# Substitutions in a nanobody directed at a Bacillota cytoplasmic protein

A tyrosine set in a cysteine-rich loop is the landmark of the site examined here, on a cytoplasmic protein from Bacillota. The binder is a 126-residue nanobody, numbered sequentially along its chain. All structures and outcomes are computed, and none has been confirmed by experiment.

Target sequence: MSNKDIDLVKAKEHSAHNRQSLTTEQVCGCFFCQRIFDSKEIAWSDDDDTAMCPYCGIDAVIGESSGLPITKQFLRSMREYWFTESE

Starting nanobody: QVQLVETGGGLVQPGGSLRLSCTASGFTVSSYFMRWVRQAPGKGLEWLSGISPEKGYITYADSVKGRFTISRDNAKNTLYLQMNSLQPDDTAVYFCAAGSPKSPYRRLSLFAFDYWGQGTQVTVSS

This is the structural model for those sequences.
Amino acid sequence: MSNKDIDLVKAKEHSAHNRQSLTTEQVCGCFFCQRIFDSKEIAWSDDDDTAMCPYCGIDAVIGESSGLPITKQFLRSMREYWFTESE
Amino acid sequence: QVQLVETGGGLVQPGGSLRLSCTASGFTVSSYFMRWVRQAPGKGLEWLSGISPEKGYITYADSVKGRFTISRDNAKNTLYLQMNSLQPDDTAVYFCAAGSPKSPYRRLSLFAFDYWGQGTQVTVSS
């Protein structure tokens, strides 16, 4: 799937309730801080099934299991779309 | 009893500098995700910078990258924000906030933290 074809709104769905999809060892990325890391680095809370980025603490983590390209370019596009740095 | 206390705010001219301090009690700053957030008059919260537990990985918002520097002094249990090249748009109440890496508070949000300070006012004007 190329970056130009990706629905960034739908892509965000893969950053929530993703514990099961991230159980397989895989490359992950955070679309807030744009770091790329191994899924083994994720520290899971006991009661939550949504990953928190181990580097910035934002629950903006996607993994290869989503079918999304885990690249700096894609993470930057997601950051620009979803984070205006204000609420 | 957990407390975060911000100090160092004040009035400064455009182009000036300030250093904010956030002293924690009741927990160790190196064990938490520590963050700076601000709220300008009539605006929503804006996430500025964060530092991770232990190894201290640092992240900045694009709006402050290159001008602001987050740091912490574990011996004083204190978080800092060095703010340079201040402009009128930086006028805001500045908050420090702490989030546990083990907390069940997790939702997609830049502002979901376990603990907040009271804020310190920074005013940039002639």
């Amino acid at each position: 799937m190329s970056n130009k074809d990706i629905d960034l709104v739908k892509a965000k769905e893969h950053s929530a309730h993703n514990r099961q999809s991230l159980t397989t060892e895989q490359v992950c990325g955070c679309f807030f801080c744009q770091r790329i890391f191994d899924s083994k680095e994720i520290a899971w809370s006991d009661d939550d099934d949504t990953a928190m980025c181990p580097y910035c603490g934002i629950d903006a983590v996607i993994g290869e299991s989503s079918g999304l390209p885990i690249t700096k370019q894609f993470l930057r596009s997601m950051r620009e779309y979803w984070f205006t740095e204000s609420e | 009893q957990v407390q975060l206390v911000e100090t160092g705010g004040g009035l400064v001219q455009p182009g000036g500098s300030l250093r904010l301090s956030c002293t924690a009690s009741g927990f160790t700053v190196s064990s938490y995700f520590m963050r700076w957030v601000r709220q300008a008059p009539g605006k929503g919260l804006e996430w500025l910078s964060g530092i991770s537990p232990e190894k201290g990985y640092i992240t900045y918002a694009d709006s402050v990258k290159g001008r602001f520097t987050i740091s912490r002094d574990n011996a004083k249990n204190t978080l800092y924000l060095q703010m340079n090249s201040l402009q009128p748009d930086d006028t805001a109440v500045y908050f420090c906030a702490a989030g546990s890496p083990k907390s069940p508070y997790r939702r997609l949000s830049l502002f979901a933290f376990d603990y907040w300070g009271q804020g310190t006012q920074v005013t940039v004007s002639s």

In the starting model, that tyrosine, target Y55, lies against Y57 of the binder's CDR2. CDR1 meets the same loop around target C56, while CDR3 reaches target F32, D59 and F83. Each variant is built on and compared with the template, the best design up to that point.

## L110P

Proline at CDR3 position 110 leaves predicted binding about the same, so the template is kept. The leucine touches target F32, I58 and F83, and the proline retains both phenylalanines. Elsewhere, binder R35 picks up target I58, and binder R106 meets target D59 and forms a salt bridge with D48, possibly offsetting the lost contact.

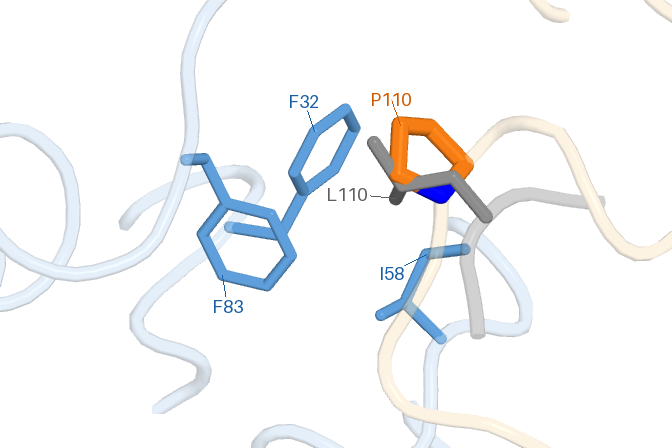
L110P beside target F32, I58 and F83, with the old side chain in gray, the new one in orange and target residues in blue. Each close-up shows one of several predicted models, with close polar atoms joined by dashes; the text follows the consensus of the predictions, so the two can differ.

## F33L

This CDR1 substitution is predicted to weaken binding. Binder F33 rests on target M52, C56 and G57, whereas the leucine variant cannot be placed reliably. A flat ring may cover this loop, with its exposed glycine backbone, better than a branched side chain does.

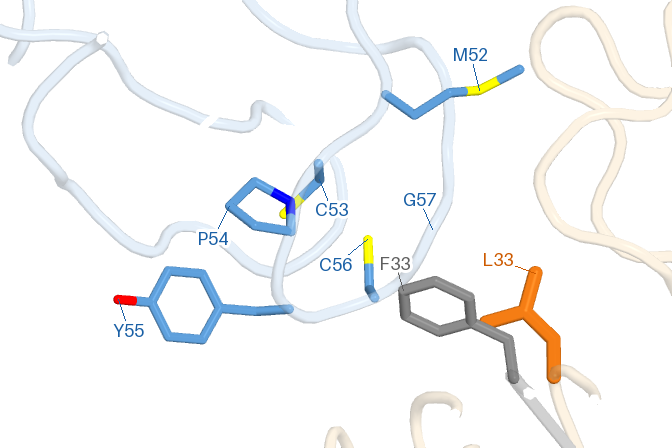
F33L beside the target loop from M52 to G57.

## Y57R/S103R

The double arginine variant comes out far behind in the prediction. In the template, binder Y57 contacts target Y55, while S103 in CDR3 has no consistent partner. The variant has no dependable pose. Losing the tyrosine pairing is a plausible cause, although the two substitutions cannot be separated.

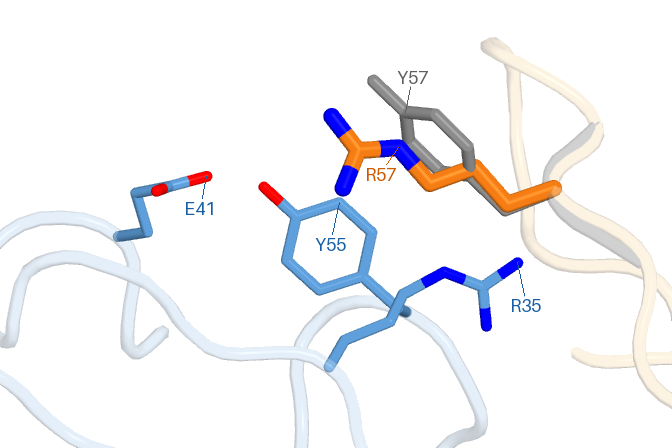
Y57R near target R35, E41 and Y55, with the variant laid onto the template's pose.

## L108F

With phenylalanine at CDR3 position 108, the prediction is roughly level and the template stays. The leucine sits among target K12, D59, A60 and F83 and makes a backbone hydrogen bond to D59. The phenylalanine only grazes D59, and the binder framework loses backbone hydrogen bonds to target E85 and E87. These losses do not explain the level result.

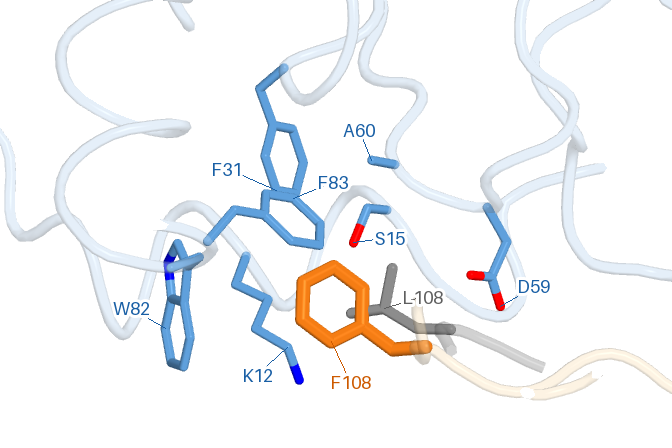
L108F among target K12, F31, D59, A60 and F83.

## F33W/L110P

This pair is predicted to strengthen binding and becomes the template. At binder position 33, tryptophan keeps target C56 and G57 and exchanges M52 for Y55. Binder P110 again holds target F32 and F83 without I58, and the framework loses contacts with target E85 and S86. Because L110P alone is neutral, the gain probably comes from the tryptophan, whose broader ring may cover the loop more effectively.

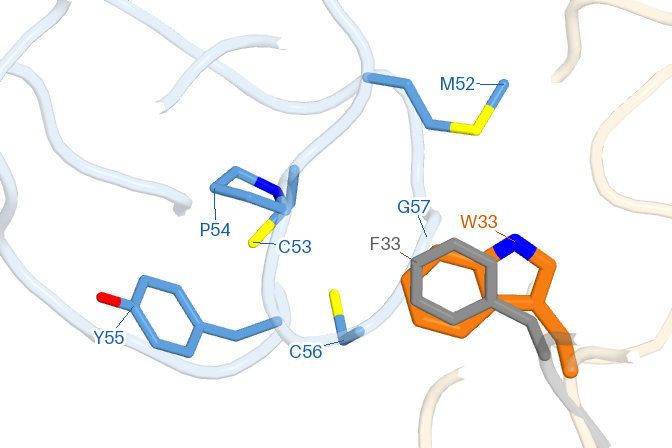
F33W beside target M52, Y55, C56 and G57.

## Y57T/P110Y

Together, these substitutions are predicted to weaken binding greatly. They replace binder Y57, the partner of target Y55, and binder P110, which lies on target F32 and F83. No reliable complex emerges. Threonine may be too short to stand in for the ring, or the new tyrosine too bulky, or both.

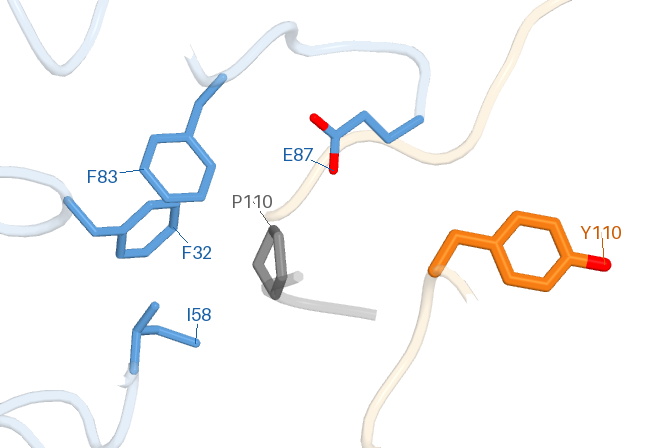
P110Y near target F32, I58, F83 and E87, with the variant laid onto the template's pose.

## G99K

Lysine at CDR3 position 99 comes out far ahead in the prediction and is carried forward. Neither the glycine nor the lysine makes a persistent contact with the target. However, binder Y105 now lies against target M52 and D59, and P110 reaches target I58, while framework E46 leaves target E85. The benefit appears indirect: replacing a flexible glycine may favor a CDR3 shape that fits the site, and the positive charge may suit this acidic target.

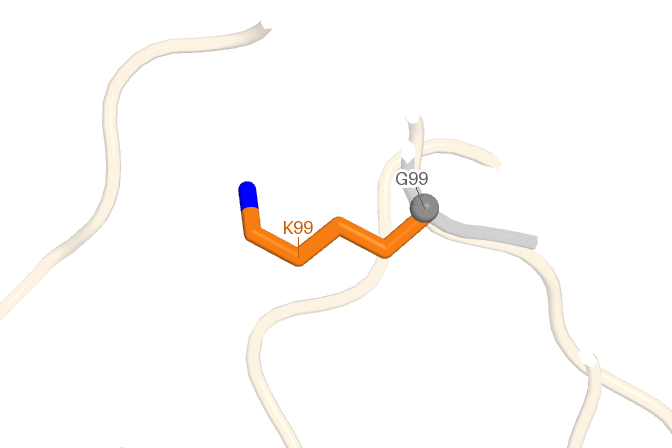
G99K, with no target residue near enough to be drawn.

## Y105G/P110I

This CDR3 variant falls behind in the prediction. Glycine gives up the contacts of binder Y105 with target M52 and D59, whereas isoleucine keeps the proline's partners, target F32, I58 and F83. Binder T59 also trades contact with target Y55 for a hydrogen bond to target R35. The pattern is consistent with a cost from losing the tyrosine, but neither substitution is tested alone.

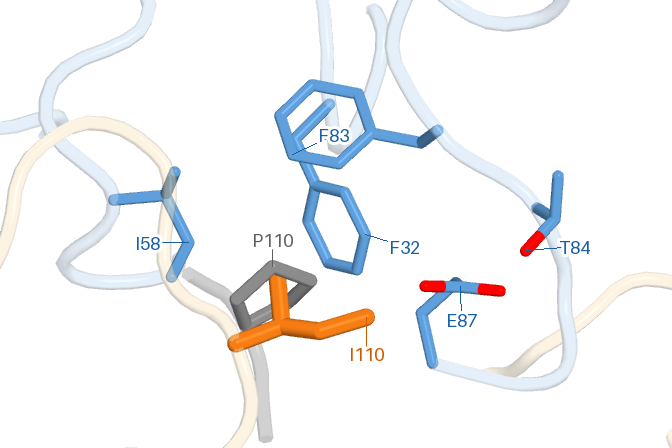
P110I beside target F32, I58 and F83.

## R106K/L108F

Weaker binding is predicted for this pair of CDR3 substitutions. Binder R106 only brushes target D59, and lysine finds no regular partner. Binder L108 fills a pocket formed by target K12, F31, D59, A60 and F83, but phenylalanine loses that packing and the backbone hydrogen bond, keeping a marginal contact with D59. Binder P110 also loses target I58. The larger structural change is at 108, though the pair alone cannot assign the cause.

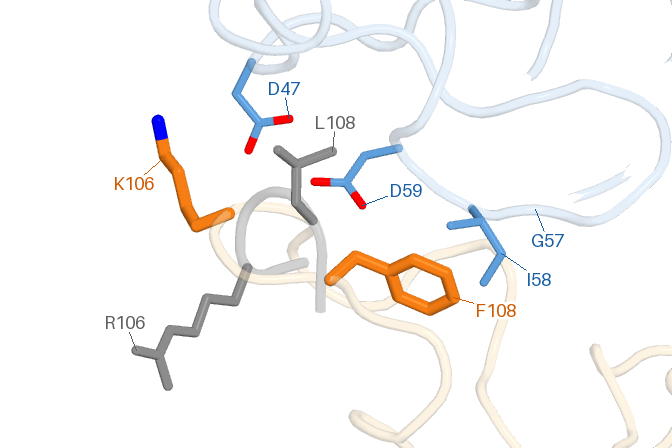
L108F and R106K near target D47, G57, I58 and D59, with the template laid onto the variant's pose.

## L108F on the F33W/G99K/L110P template

Alone on this template, L108F comes out behind in the prediction. Here the ring keeps the leucine's pocket partners and adds target W82, but the backbone hydrogen bond to target D59 disappears. Binder Y105 also loses D59, and binder R107 loses its hydrogen bond to target S15. The larger side chain may displace its neighbors. Those Y105 and R107 contacts are absent from the starting design, which could explain why the same substitution is neutral there.

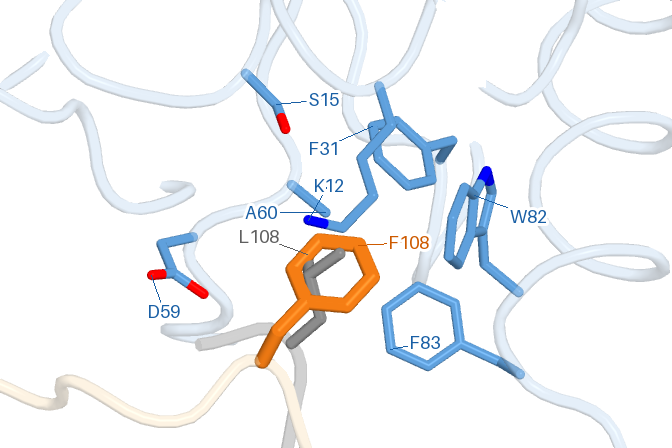
L108F among target K12, S15, F31, D59, W82 and F83.

## F113A

Trimming CDR3 residue 113 to alanine is predicted to strengthen binding, and the variant becomes the template. Neither side chain has a lasting contact with the target. Binder T59 exchanges target Y55 for a hydrogen bond to target R35, binder P110 loses target I58, and framework E46 is no longer near the like-charged target E85. Reduced repulsion may help. The T59 exchange also occurs in variants that fall behind, so it is unlikely to explain the gain by itself.

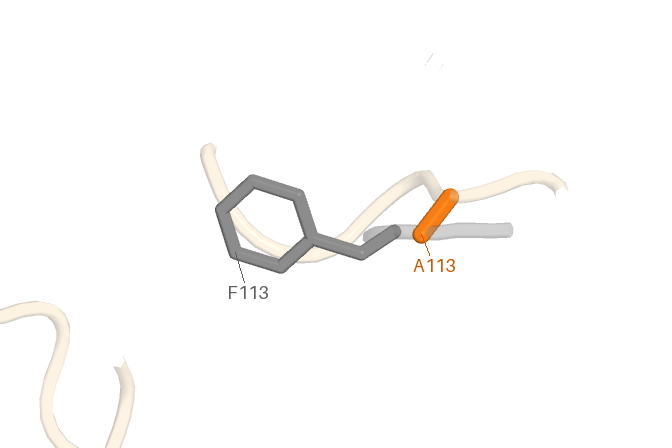
F113A, with no target residue within drawing distance.

## S52D

Aspartate at CDR2 position 52 puts the variant far behind in the prediction. The serine lies at the very edge of target P54 and Y55, and with aspartate no trustworthy pose is found. This spot probably offers too little room, or too little access to water, for a charged group.

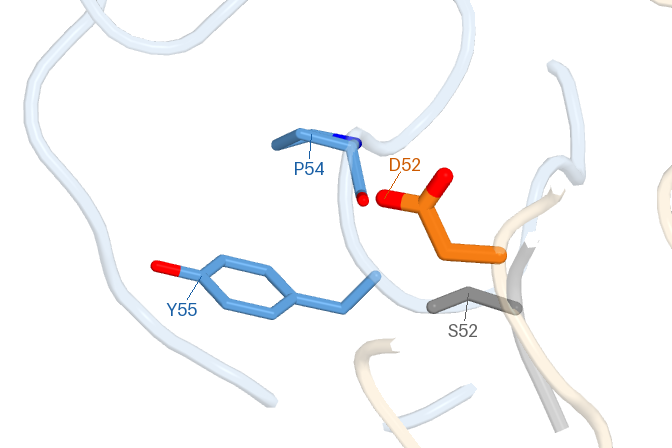
S52D next to target P54 and Y55.

## Y105F/L108W

This combination is predicted to weaken binding sharply. Binder Y105 lies on target T50, M52 and D59, and phenylalanine keeps none of them. Tryptophan at 108 leaves the leucine's pocket and touches target I58 instead. Hydrogen bonds from binder R35 to target C56 and from binder R107 to target S15 vanish, as does the salt bridge between binder D62 and target R76. The indole may be too large for the pocket, though the missing tyrosine hydroxyl could also contribute.

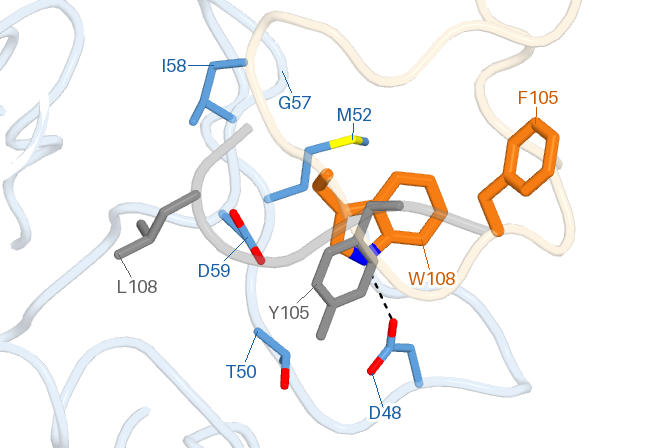
L108W and Y105F near target T50, M52, I58 and D59, with the template laid onto the variant's pose.

## L108S

Serine at position 108 comes out far behind in the prediction. It preserves the backbone hydrogen bond to target D59 but none of the leucine's packing. Binder Y105 and R107 each lose an interaction with D59, and binder R35 loses its bond to target C56, although P110 gains target F83. A small polar side chain apparently leaves the pocket unfilled and the surrounding loop poorly anchored.

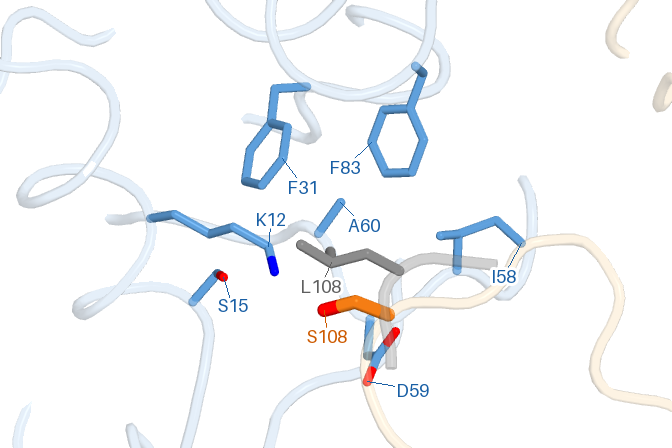
L108S among target K12, F31, D59, A60 and F83.

## R107K

Lysine at CDR3 position 107 is predicted to weaken binding. The arginine lies against target A16 and D59, hydrogen bonds to S15 and the D59 backbone, and forms a salt bridge with D59. Lysine makes only a backbone hydrogen bond to D59. Binder D62 also loses its salt bridge to target R76, and new contacts from binder W33, R35 and P110 do not compensate. Since the charge is unchanged, the difference likely lies in arginine's ability to donate several hydrogen bonds at once.

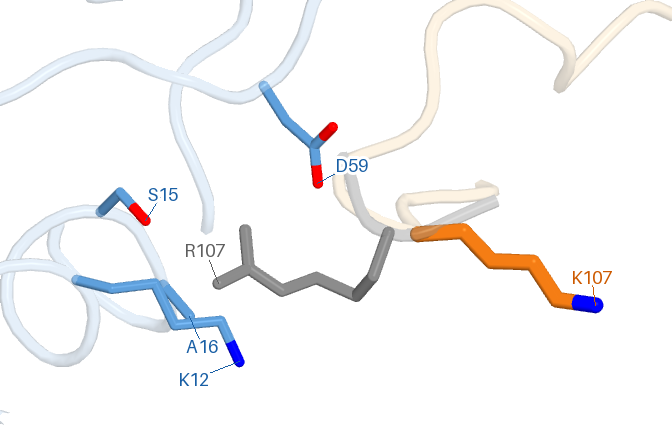
R107K beside target K12, S15, A16 and D59.

## W33D

Much weaker binding is predicted with aspartate at CDR1 position 33. The tryptophan covers target Y55, C56 and G57, and the variant has no well-defined position on the target. Aspartate removes the aromatic surface and probably brings a negative charge close to the loop's backbone carbonyls.

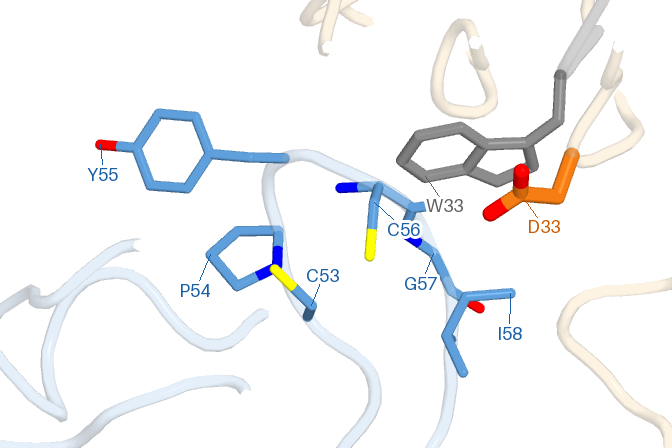
W33D beside the target loop from C53 to I58.

## The resulting design and the site's preferences

The best design carries F33W/G99K/L110P/F113A. It comes out far ahead of the starting nanobody in the prediction, and its interface is modelled with confidence.

Final nanobody: QVQLVETGGGLVQPGGSLRLSCTASGFTVSSYWMRWVRQAPGKGLEWLSGISPEKGYITYADSVKGRFTISRDNAKNTLYLQMNSLQPDDTAVYFCAAKSPKSPYRRLSPFAADYWGQGTQVTVSS

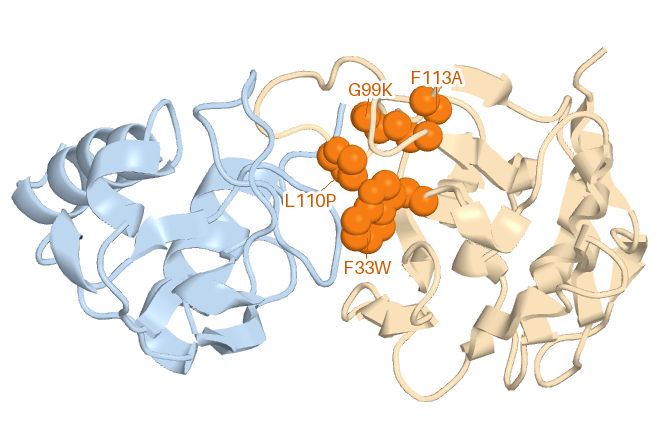
The whole final complex, with the target in pale blue, the binder in pale orange and side chains that differ from the start as orange spheres.

Around target Y55, the predictions favor a broad aromatic side chain at binder position 33 and serine over aspartate at 52. Binder Y57 lies against Y55, and both paired variants that replace it fall far behind. Hydrogen bonds from binder R35 to target C56 and from binder T59 to target R35 accompany this patch, while framework W47 and D62 meet target F32 and R76, respectively. These four binder positions are untested.

Around target D59, the predictions favor arginine at binder position 107 for its hydrogen bonds and salt bridge, and leucine at 108 to fill the pocket without crowding it. Tyrosine at 105 also appears useful, although it is changed only in pairs. Position 110 accepts leucine or proline against target F32. Lysine at 99 and alanine at 113 are favored despite lacking steady contacts, perhaps because they shape CDR3. The changes to avoid, on this computed evidence, are aspartate at 33 or 52, loss of the ring at 33, lysine at 107, and either a small polar or a bulky aromatic side chain at 108.